A binder for this site must cover exposed hydrophobic side chains on a helical surface while accommodating the acidic and basic residues interspersed among them. The target is a Spo0E like sporulation regulatory protein from Brevibacillus, and the binder is an antibody Fv. None of these designs has been made or assayed, so all structures and binding effects are computed predictions.

Target sequence: MNGMELVEFLRETENKMIHIHRAIDHISNEPTLKESVAVLTEVITDYQSQTDKVKSTLRHMDVNPHQGKHQHEDDSEE

Starting design: VH: QVQLVQSGAEVKKPGASVKVSCKASGYNFTIAYIHWVRQAPGQGLEWMGYIDPKNGKTKYNEKFKGKATMTSDTSASTAYMELSSLRSDDTAVYYCARTFGLIPLLHYWGQGTTVTVSS VL: DIVMTQSPSTLSASVGDRVTITCKASQSSIEKRAWYQQKPGKAPKLLISDTTNLESGVPSRFSGSGSGTEFTLTISSLQPDDFATYFCQQSDDEEITFGQGTKLEIK

Structure prediction before any mutation:
């Protein structure tokens, strides 16, 4: 998968996450849907993991070694 | 239904501290980050940082490290931001705002809390 | 740190005008770029996410575009309700940087 395909995957996956978050927000206070919220939350967590990996891959493809701002990336939870 | 309600306006003297609250309702408080944004009178928006209510993880704009402390109380569905060693240039409106998960887009905003620091 | 330069700082225009507000970032990012509207005494409101995506309930006269380090907000036919201050945003590594703002004044 090339860099352009990874950017499109990231955008599409984050859009799905947004829609699922809106759905969760609508139903979060329904006691009878507690398990549904838990399952949807697991789906979002998986999408988040996938997007974090894609972002890391893209940063390694495009990182400019002379930016002087690389410290934020070195300090991330890696 | 998602709502962020902030504590009321504060008037403080230089050197004091203030703790602003942001009570969330209408959703599970732990599924999304709470960000804090400052706006000084007549000025633009400045991002201060965020807290993840699930685990207490924070990230601060470097400018506000040592000035701001962000915490949360999951049992009260409330986020807090404490400002220490107040100066007159800390006079501003402070907003809390919520994302969808970790995506850094501020979809929901509190009404703002005015903090005035004057001698 | 990303420096955001938003222009113009103040824009005066008439109802029906086409207006454009521009943001330039000091470096590009793979993360979200957005536009917010703030009316006097109110919290900001997200208008456009991810450069071009209109948020629900935002009138179609608003549009966004851009690539690389430059992105724009356009209002195709200015209405009285559009009097406000507009802020751009870029994020990087979950950190947010705002532009300085553009005050849109309607004649």
């Amino acid at each position: 998968m090339n860099g352009m395909e990874l950017v499109e995957f990231l955008r599409e996956t984050e859009n799905k996450m947004i829609h699922i978050h809106r759905a969760i927000d609508h139903i979060s206070n329904e006691p009878t849907l507690k398990e549904s919220v838990a399952v949807l939350t697991e789906v979002i967590t998986d999408y988040q993991s996938q997007t974090d990996k894609v972002k890391s891959t893209l940063r390694h493809m495009d990182v400019n070694p002379h930016q002087g701002k690389h410290q934020h990336e070195d300090d991330s939870e890696e | 239904q998602v709502q962020l309600v902030q504590s009321g306006a504060e008037v403080k003297k230089p050197g004091a501290s203030v703790k602003v609250s942001c009570k969330a309702s209408g959703y599970n408080f732990t599924i999304a980050y709470i960000h804090w944004v400052r706006q000084a009178p007549g000025q633009g928006l400045e991002w201060m940082g965020y807290i993840d209510p699930k685990n207490g993880k924070t990230k601060y704009n470097e400018k506000f490290k040592g000035k701001a402390t962000m915490t949360s109380d999951t049992s009260a569905s409330t986020a807090y931001m404490e400002l220490s060693s107040l100066r007159s240039d800390d006079t501003a409106v402070y907003y809390c705002a919520r994302t969808f998960g970790l995506i850094p887009l501020l979809h929901y905003w509190g009404q703002g809390t005015t903090v005035t620091v004057s001698s | 740190d990303i420096v955001m330069t938003q222009s113009p700082s103040t824009l005066s225009a008439s109802v029906g005008d086409r207006v454009t507000i521009t943001c330039k970032a000091s470096q590009s990012s793979i993360e979200k770029r957005a536009w917010y509207q703030q009316k006097p005494g109110k919290a900001p409101k997200l208008l456009i996410s991810d450069t071009t995506n209109l948020e629900s309930g935002v009138p179609s006269r608003f549009s966004g575009s851009g690539s690389g380090t430059e992105f724009t907000l356009t209002i195709s036919s200015l209405q009285p309700d559009d009097f406000a201050t507009y802020f751009c945003q870029q994020s990087d590594d979950e950190e947010i940087t705002f532009g300085q703002g553009t005050k849109l004044e309607i004649k």

Numbering is sequential along each chain and follows no antibody scheme. Binder residues are marked heavy or light, and unmarked residues belong to the target.

In the starting model, heavy F100 and heavy I103 of CDR-H3 together cover E14, M17, I18, H21 and R22. Salt bridges join heavy R98 to D25, light E31 to K55, light K32 to E14, light D50 to R11 and light E55 to R22.

The first variant carries light E94G, and predicted binding moves upward from the start. The CDR-L3 glutamate lies near D52, whereas glycine makes no persistent target contact, so relief of charge repulsion is the likely cause. This variant becomes the running best.

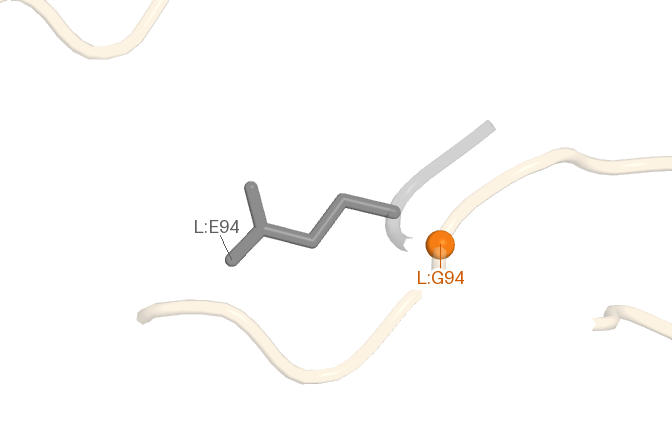
Light E94G, with no target residue near enough to draw; close-ups show the old side chain in gray, the new in orange and any target residues in blue. These views use one predicted model apiece and draw its polar contacts as dashes; the text follows the consensus of the predictions, so the two can differ.

Should heavy L102K, light S29K and light R33N be adopted, the target is predicted to be held about as tightly. Heavy K102 keeps the leucine's contacts with Q48 and adds a salt bridge to D52, while neither light position engages the target. The binder shifts, and light I30 and light E31 lose their packing and salt bridge with K55, perhaps offsetting the gain. The set is not retained.

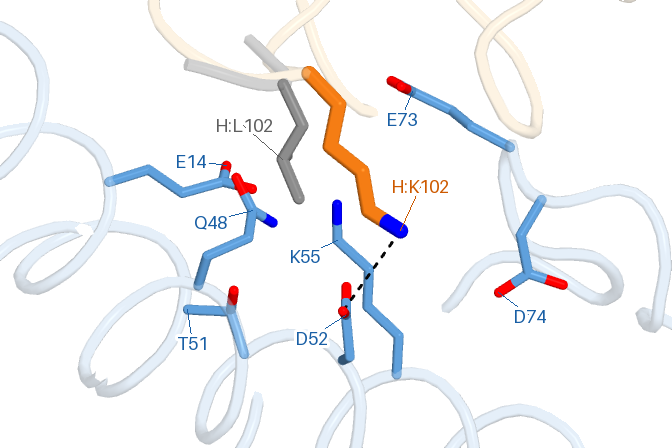
Heavy L102K, with target residues including Q48, D52 and K55.

Relative to the running best, heavy I31V is predicted to disfavor complex formation. Isoleucine in CDR-H1 rests against H21, which the shorter valine hardly reaches, and light I30 also loses contact with K55. The extra carbon appears useful, and isoleucine stays.

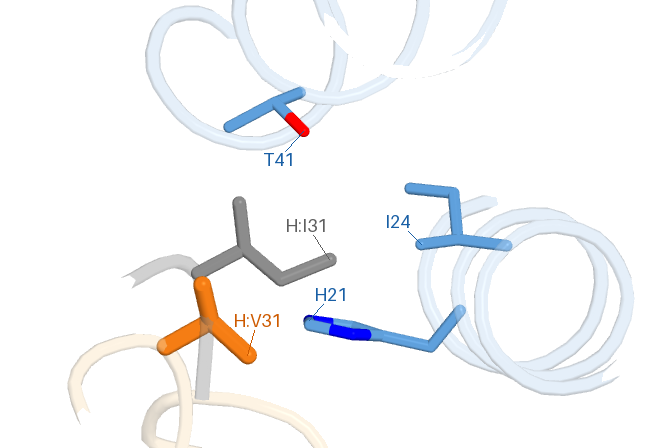
Heavy I31V, with target H21, I24 and T41.

Under light E95P, the modelled interface becomes weaker. Neither residue at this CDR-L3 position holds a target contact, so contacts do not explain the loss. Proline may constrain the loop, consistent with a shift in the binder's placement, and it is not kept.

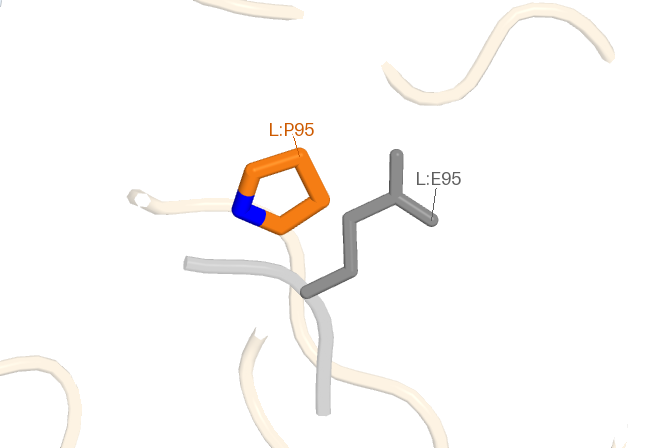
Light E95P, with no target residue within drawing range.

The heavy L102N variant is computed to bind far more strongly than the running best. Asparagine preserves the packing and backbone hydrogen bond with Q48 and adds a hydrogen bond to D52. A compact polar side chain probably suits this polar patch better than leucine. Although light I30 comes away from K55, the substitution is carried forward.

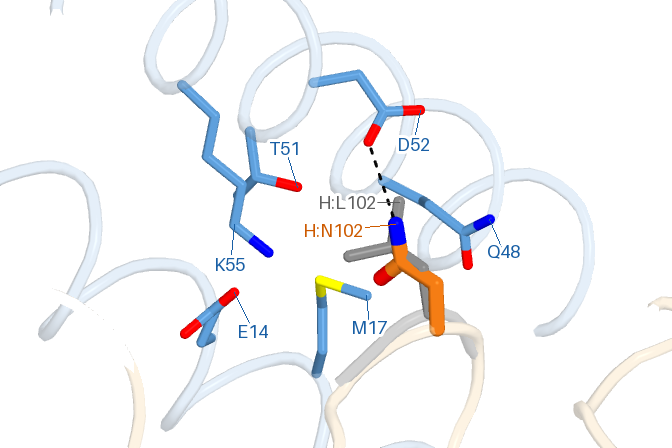
Heavy L102N, with target residues including Q48, D52 and K55.

Heavy H107F is expected to leave the strength of the complex about unchanged. The CDR-H3 histidine only grazes R22, while phenylalanine lies against I18 in a shifted complex. Light E31 gains a salt bridge to R59 and light K32 a hydrogen bond to N15, but these bring no clear benefit, and the running best stands.

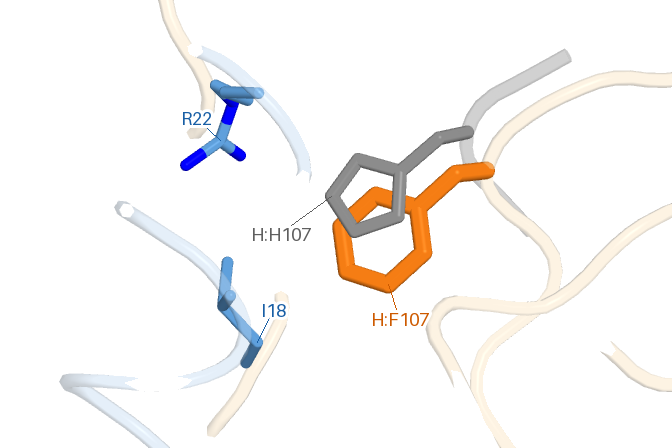
Heavy H107F, with target I18 and R22.

For heavy F100S, the direction of predicted binding is downward. Phenylalanine spans I18, H21 and R22, whereas serine reaches only I18 and H21. The broad ring probably buries helix surface that a small hydroxyl side chain cannot, and it is retained.

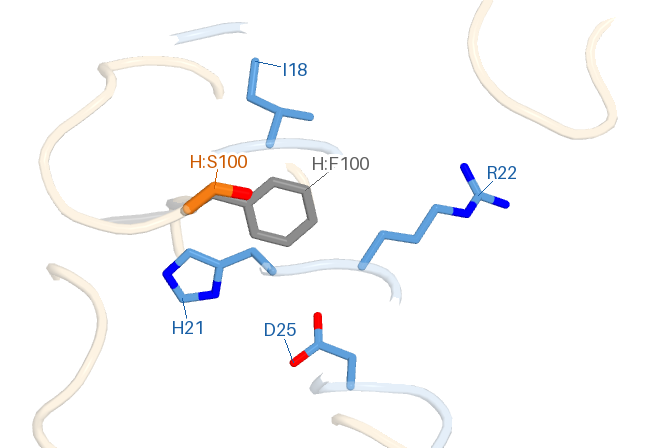
Heavy F100S, with target I18, H21, R22 and D25.

Should light I30F be adopted, the model holds the target about equally tightly. Isoleucine in CDR-L1 touches L58, and phenylalanine extends this to V7, L10, K55 and R59. The binder moves, and light E31 trades its salt bridge with K55 for one with R59. The wider contact yields no net gain and is not taken forward.

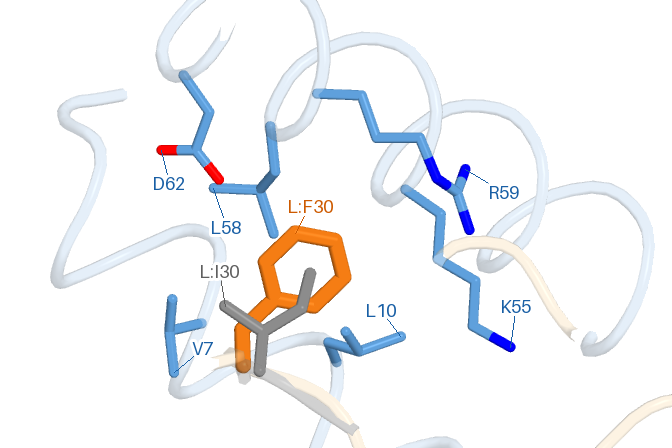
Light I30F, with target residues including V7, L10, L58 and R59.

Compared with the running best, heavy F100N strongly disfavors complex formation in the prediction. Asparagine keeps only H21 of the ring's partners. The binder is repositioned, and light E55 loses its salt bridge to R22 while light D92 gains one to R59. Lost cover over I18 and R22 is a plausible cause, and phenylalanine stays.

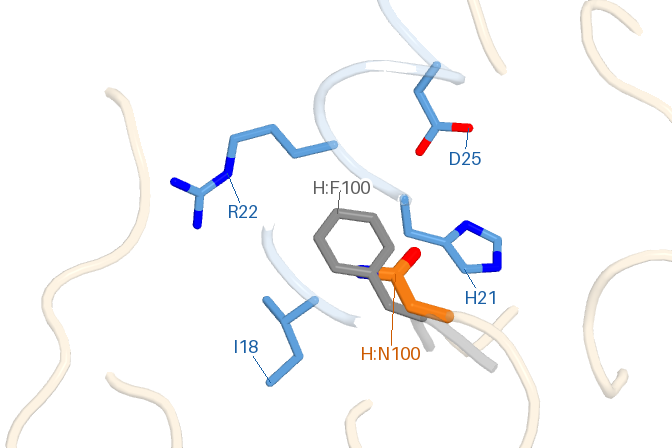
Heavy F100N, with target I18, H21, R22 and D25.

With light R33L, the computed interface becomes neither clearly stronger nor weaker. Neither side chain engages the target steadily, which may explain the tolerance, although neighboring light K32 gains a hydrogen bond to N15. The running best is unchanged.

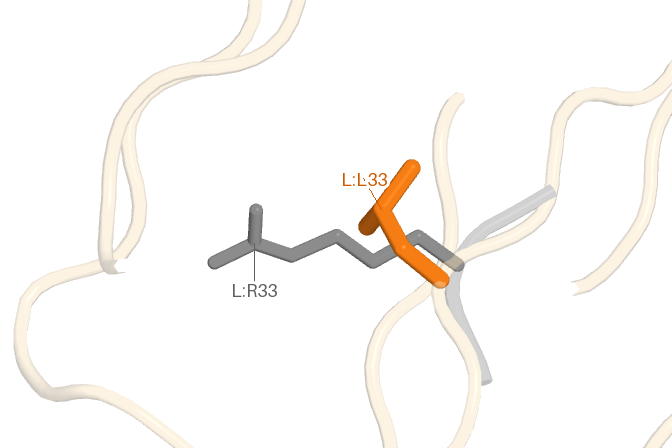
Light R33L, with no target residue close enough to show.

A binder carrying heavy G26A is predicted to bind more weakly than the running best. Glycine in CDR-H1 brushes S28, and alanine brushes S28 and N29. These marginal contacts do not account for the loss, though the loop may need the backbone freedom of glycine, which is kept.

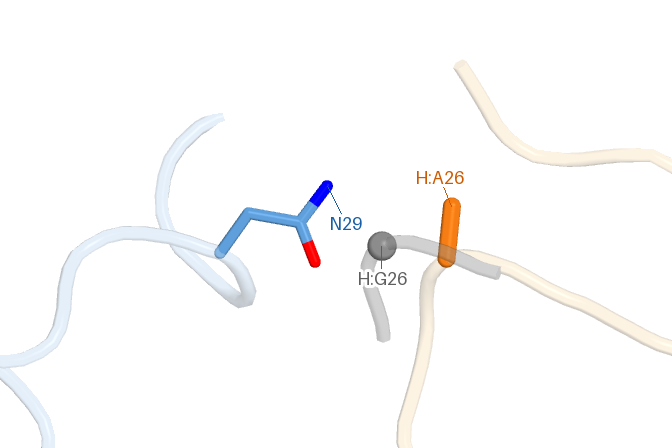
Heavy G26A, with target N29.

Together, heavy N28I, heavy A32S and heavy N102D are expected to strengthen the complex. Heavy I28 settles against I24 and S28, where asparagine had no lasting contact, and heavy S32 just reaches H21. Heavy D102 still lies against Q48 but exchanges its hydrogen bonds for a salt bridge to K55, close to the like charges of E14 and D52. The binder shifts, and heavy Y108 releases D25. The new packing and ion pair may outweigh these costs, but no single substitution can be credited. All three enter the running best.

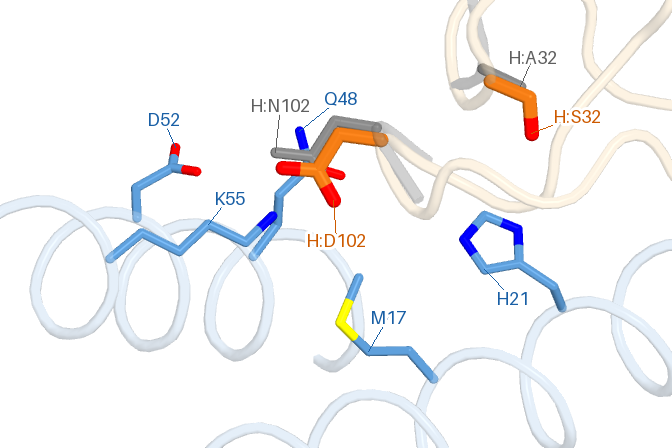
Heavy N102D and heavy A32S, with target M17, H21, Q48, D52 and K55.

For heavy L105I, predicted binding shows no clear movement. Leucine in CDR-H3 makes only glancing contact with I18, and isoleucine has none that persists. Little seems to depend on this contact, and leucine remains.

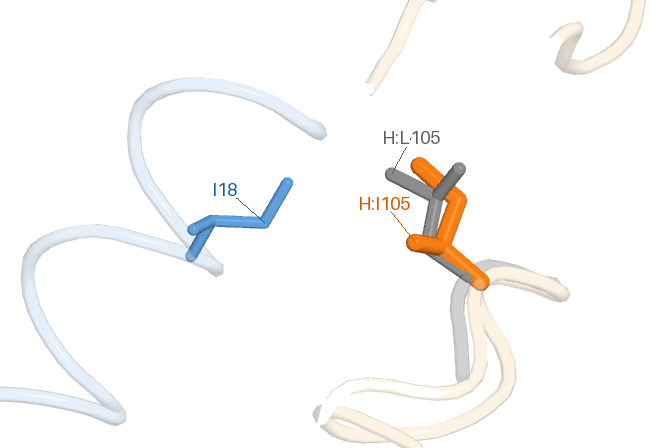
Heavy L105I, with target I18.

If heavy K54Q is adopted, the target is expected to be held about as tightly as before. The CDR-H2 lysine skims T45, and glutamine has no stable partner, suggesting a peripheral position. The substitution is not carried forward.

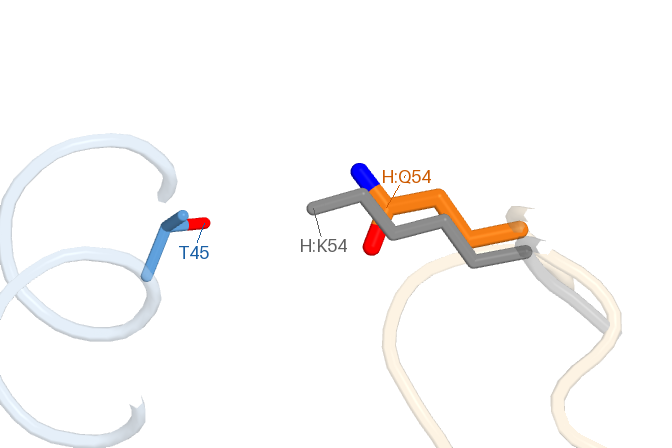
Heavy K54Q, with target T45.

Relative to the running best, heavy Y27D, light K32E and light D93E are predicted to disfavor complex formation strongly. Heavy D27 places a negative charge beside D25, where tyrosine made slight contact, and light E32 replaces a salt bridge to E14 with a like-charge approach. Light E93 preserves the aspartate's salt bridge to R59. In the shifted complex, heavy R98 loses its pairing with D25, although hydrogen bonds form elsewhere to D25 and R11. Repulsion is a likely cause, but the effects cannot be separated, and the set is dropped.

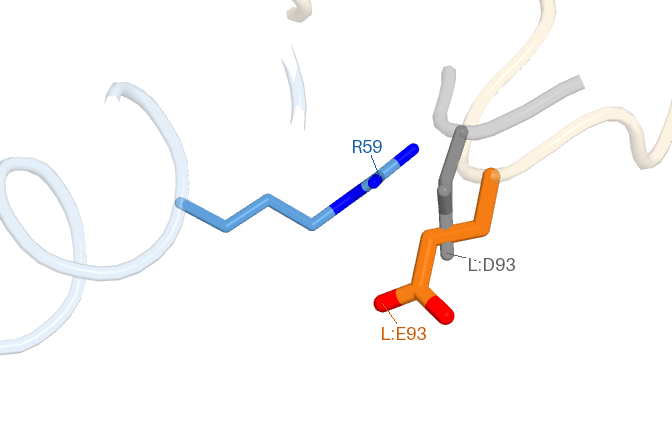
Light D93E, with target R59.

Under heavy F100V, the modelled interface becomes far weaker. Valine contacts I18 and H21 but misses R22. Taken with serine and asparagine, this suggests that the position needs the reach of the ring and that hydrophobicity alone is insufficient. Phenylalanine is retained.

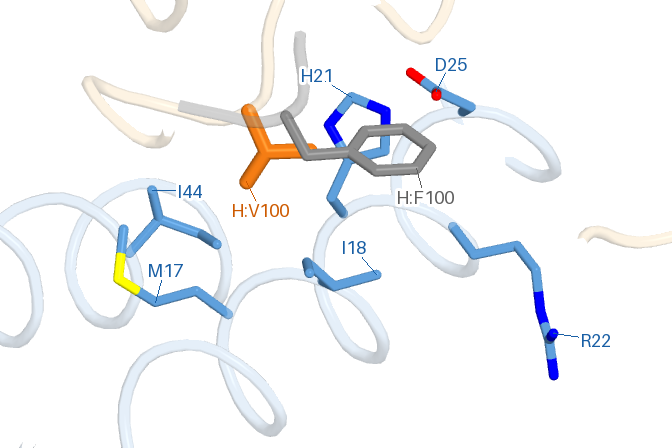
Heavy F100V, with target residues including I18, H21 and R22.

The variant combining heavy D102Y, heavy I103R and light D93E is computed to bind far more weakly than the running best. Heavy Y102 forms hydrogen bonds with Q48 and T51 but lacks the salt bridge to K55. Heavy R103 keeps E14 while giving up M17 and I18, and light E93 still pairs with R59. The binder moves, and light K32 no longer lies against E14. Lost hydrophobic packing may contribute, though it is not isolated here. None of these is kept.

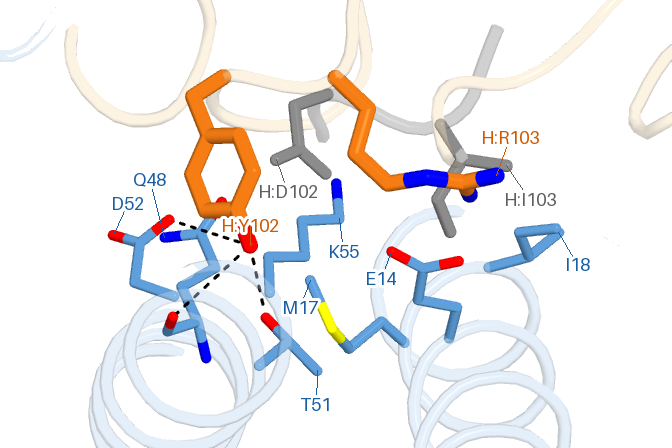
Heavy D102Y and heavy I103R, with target residues including E14, M17, I18, Q48 and K55.

Heavy G101Q, heavy I103L and heavy H107Q are together expected to weaken the complex greatly. Heavy Q101 keeps the backbone hydrogen bond to H21 and adds contact with M17 and I44, heavy L103 retains the isoleucine's partners, and heavy Q107 grazes D25 as well as R22. Further contacts form elsewhere, so the contacts leave the loss unexplained. Replacing glycine or altering side-chain branching may strain CDR-H3. The running best stands.

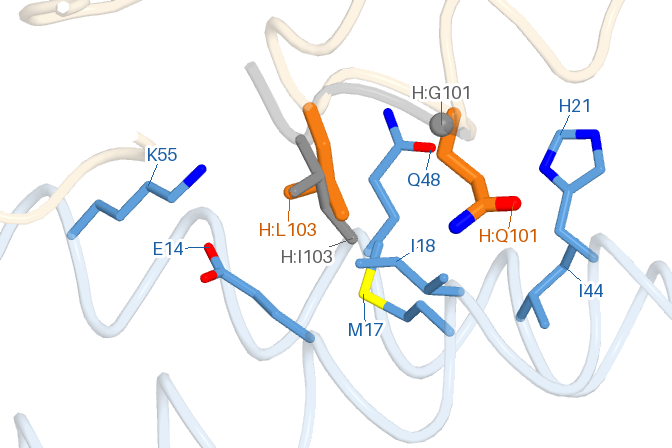
Heavy I103L and heavy G101Q, with target residues including M17, I18, H21 and I44.

The best design overall differs from the start by light E94G, heavy N28I, heavy A32S and heavy L102D. It is predicted to bind far better than the start, and its interface is modelled with confidence.

Final design: VH: QVQLVQSGAEVKKPGASVKVSCKASGYIFTISYIHWVRQAPGQGLEWMGYIDPKNGKTKYNEKFKGKATMTSDTSASTAYMELSSLRSDDTAVYYCARTFGDIPLLHYWGQGTTVTVSS VL: DIVMTQSPSTLSASVGDRVTITCKASQSSIEKRAWYQQKPGKAPKLLISDTTNLESGVPSRFSGSGSGTEFTLTISSLQPDDFATYFCQQSDDGEITFGQGTKLEIK

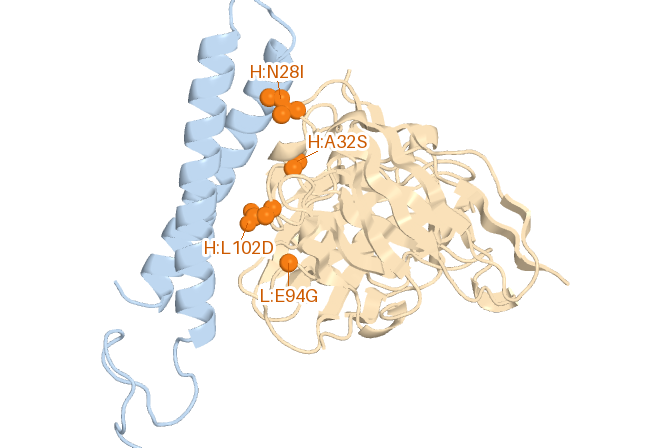
The whole final complex, with the target in pale blue, the binder in pale orange and side chains that differ from the start as orange spheres.

The predictions favor a hydrophobic center, with phenylalanine at heavy 100 across I18, H21 and R22 and isoleucine at heavy 31 against H21 and I44. The best design also has heavy I103 on M17 and I18, heavy G101 at H21 and heavy I28 on I24, although these positions are varied only in combination. Heavy 102 favors a compact polar residue, either asparagine or, with its companion substitutions, aspartate. Around this center, complementary charges pair heavy R98 with D25, light K32 with E14, light D50 with R11, light E55 with R22 and light D93 with R59.

The predictions argue against smaller residues at heavy 100 or heavy 31, alanine at heavy 26, proline at light 95 and glutamate at light 94. Less directly, they disfavor acids facing E14 or D25 without a compensating basic partner. Added contacts at the rim do not by themselves improve predicted binding.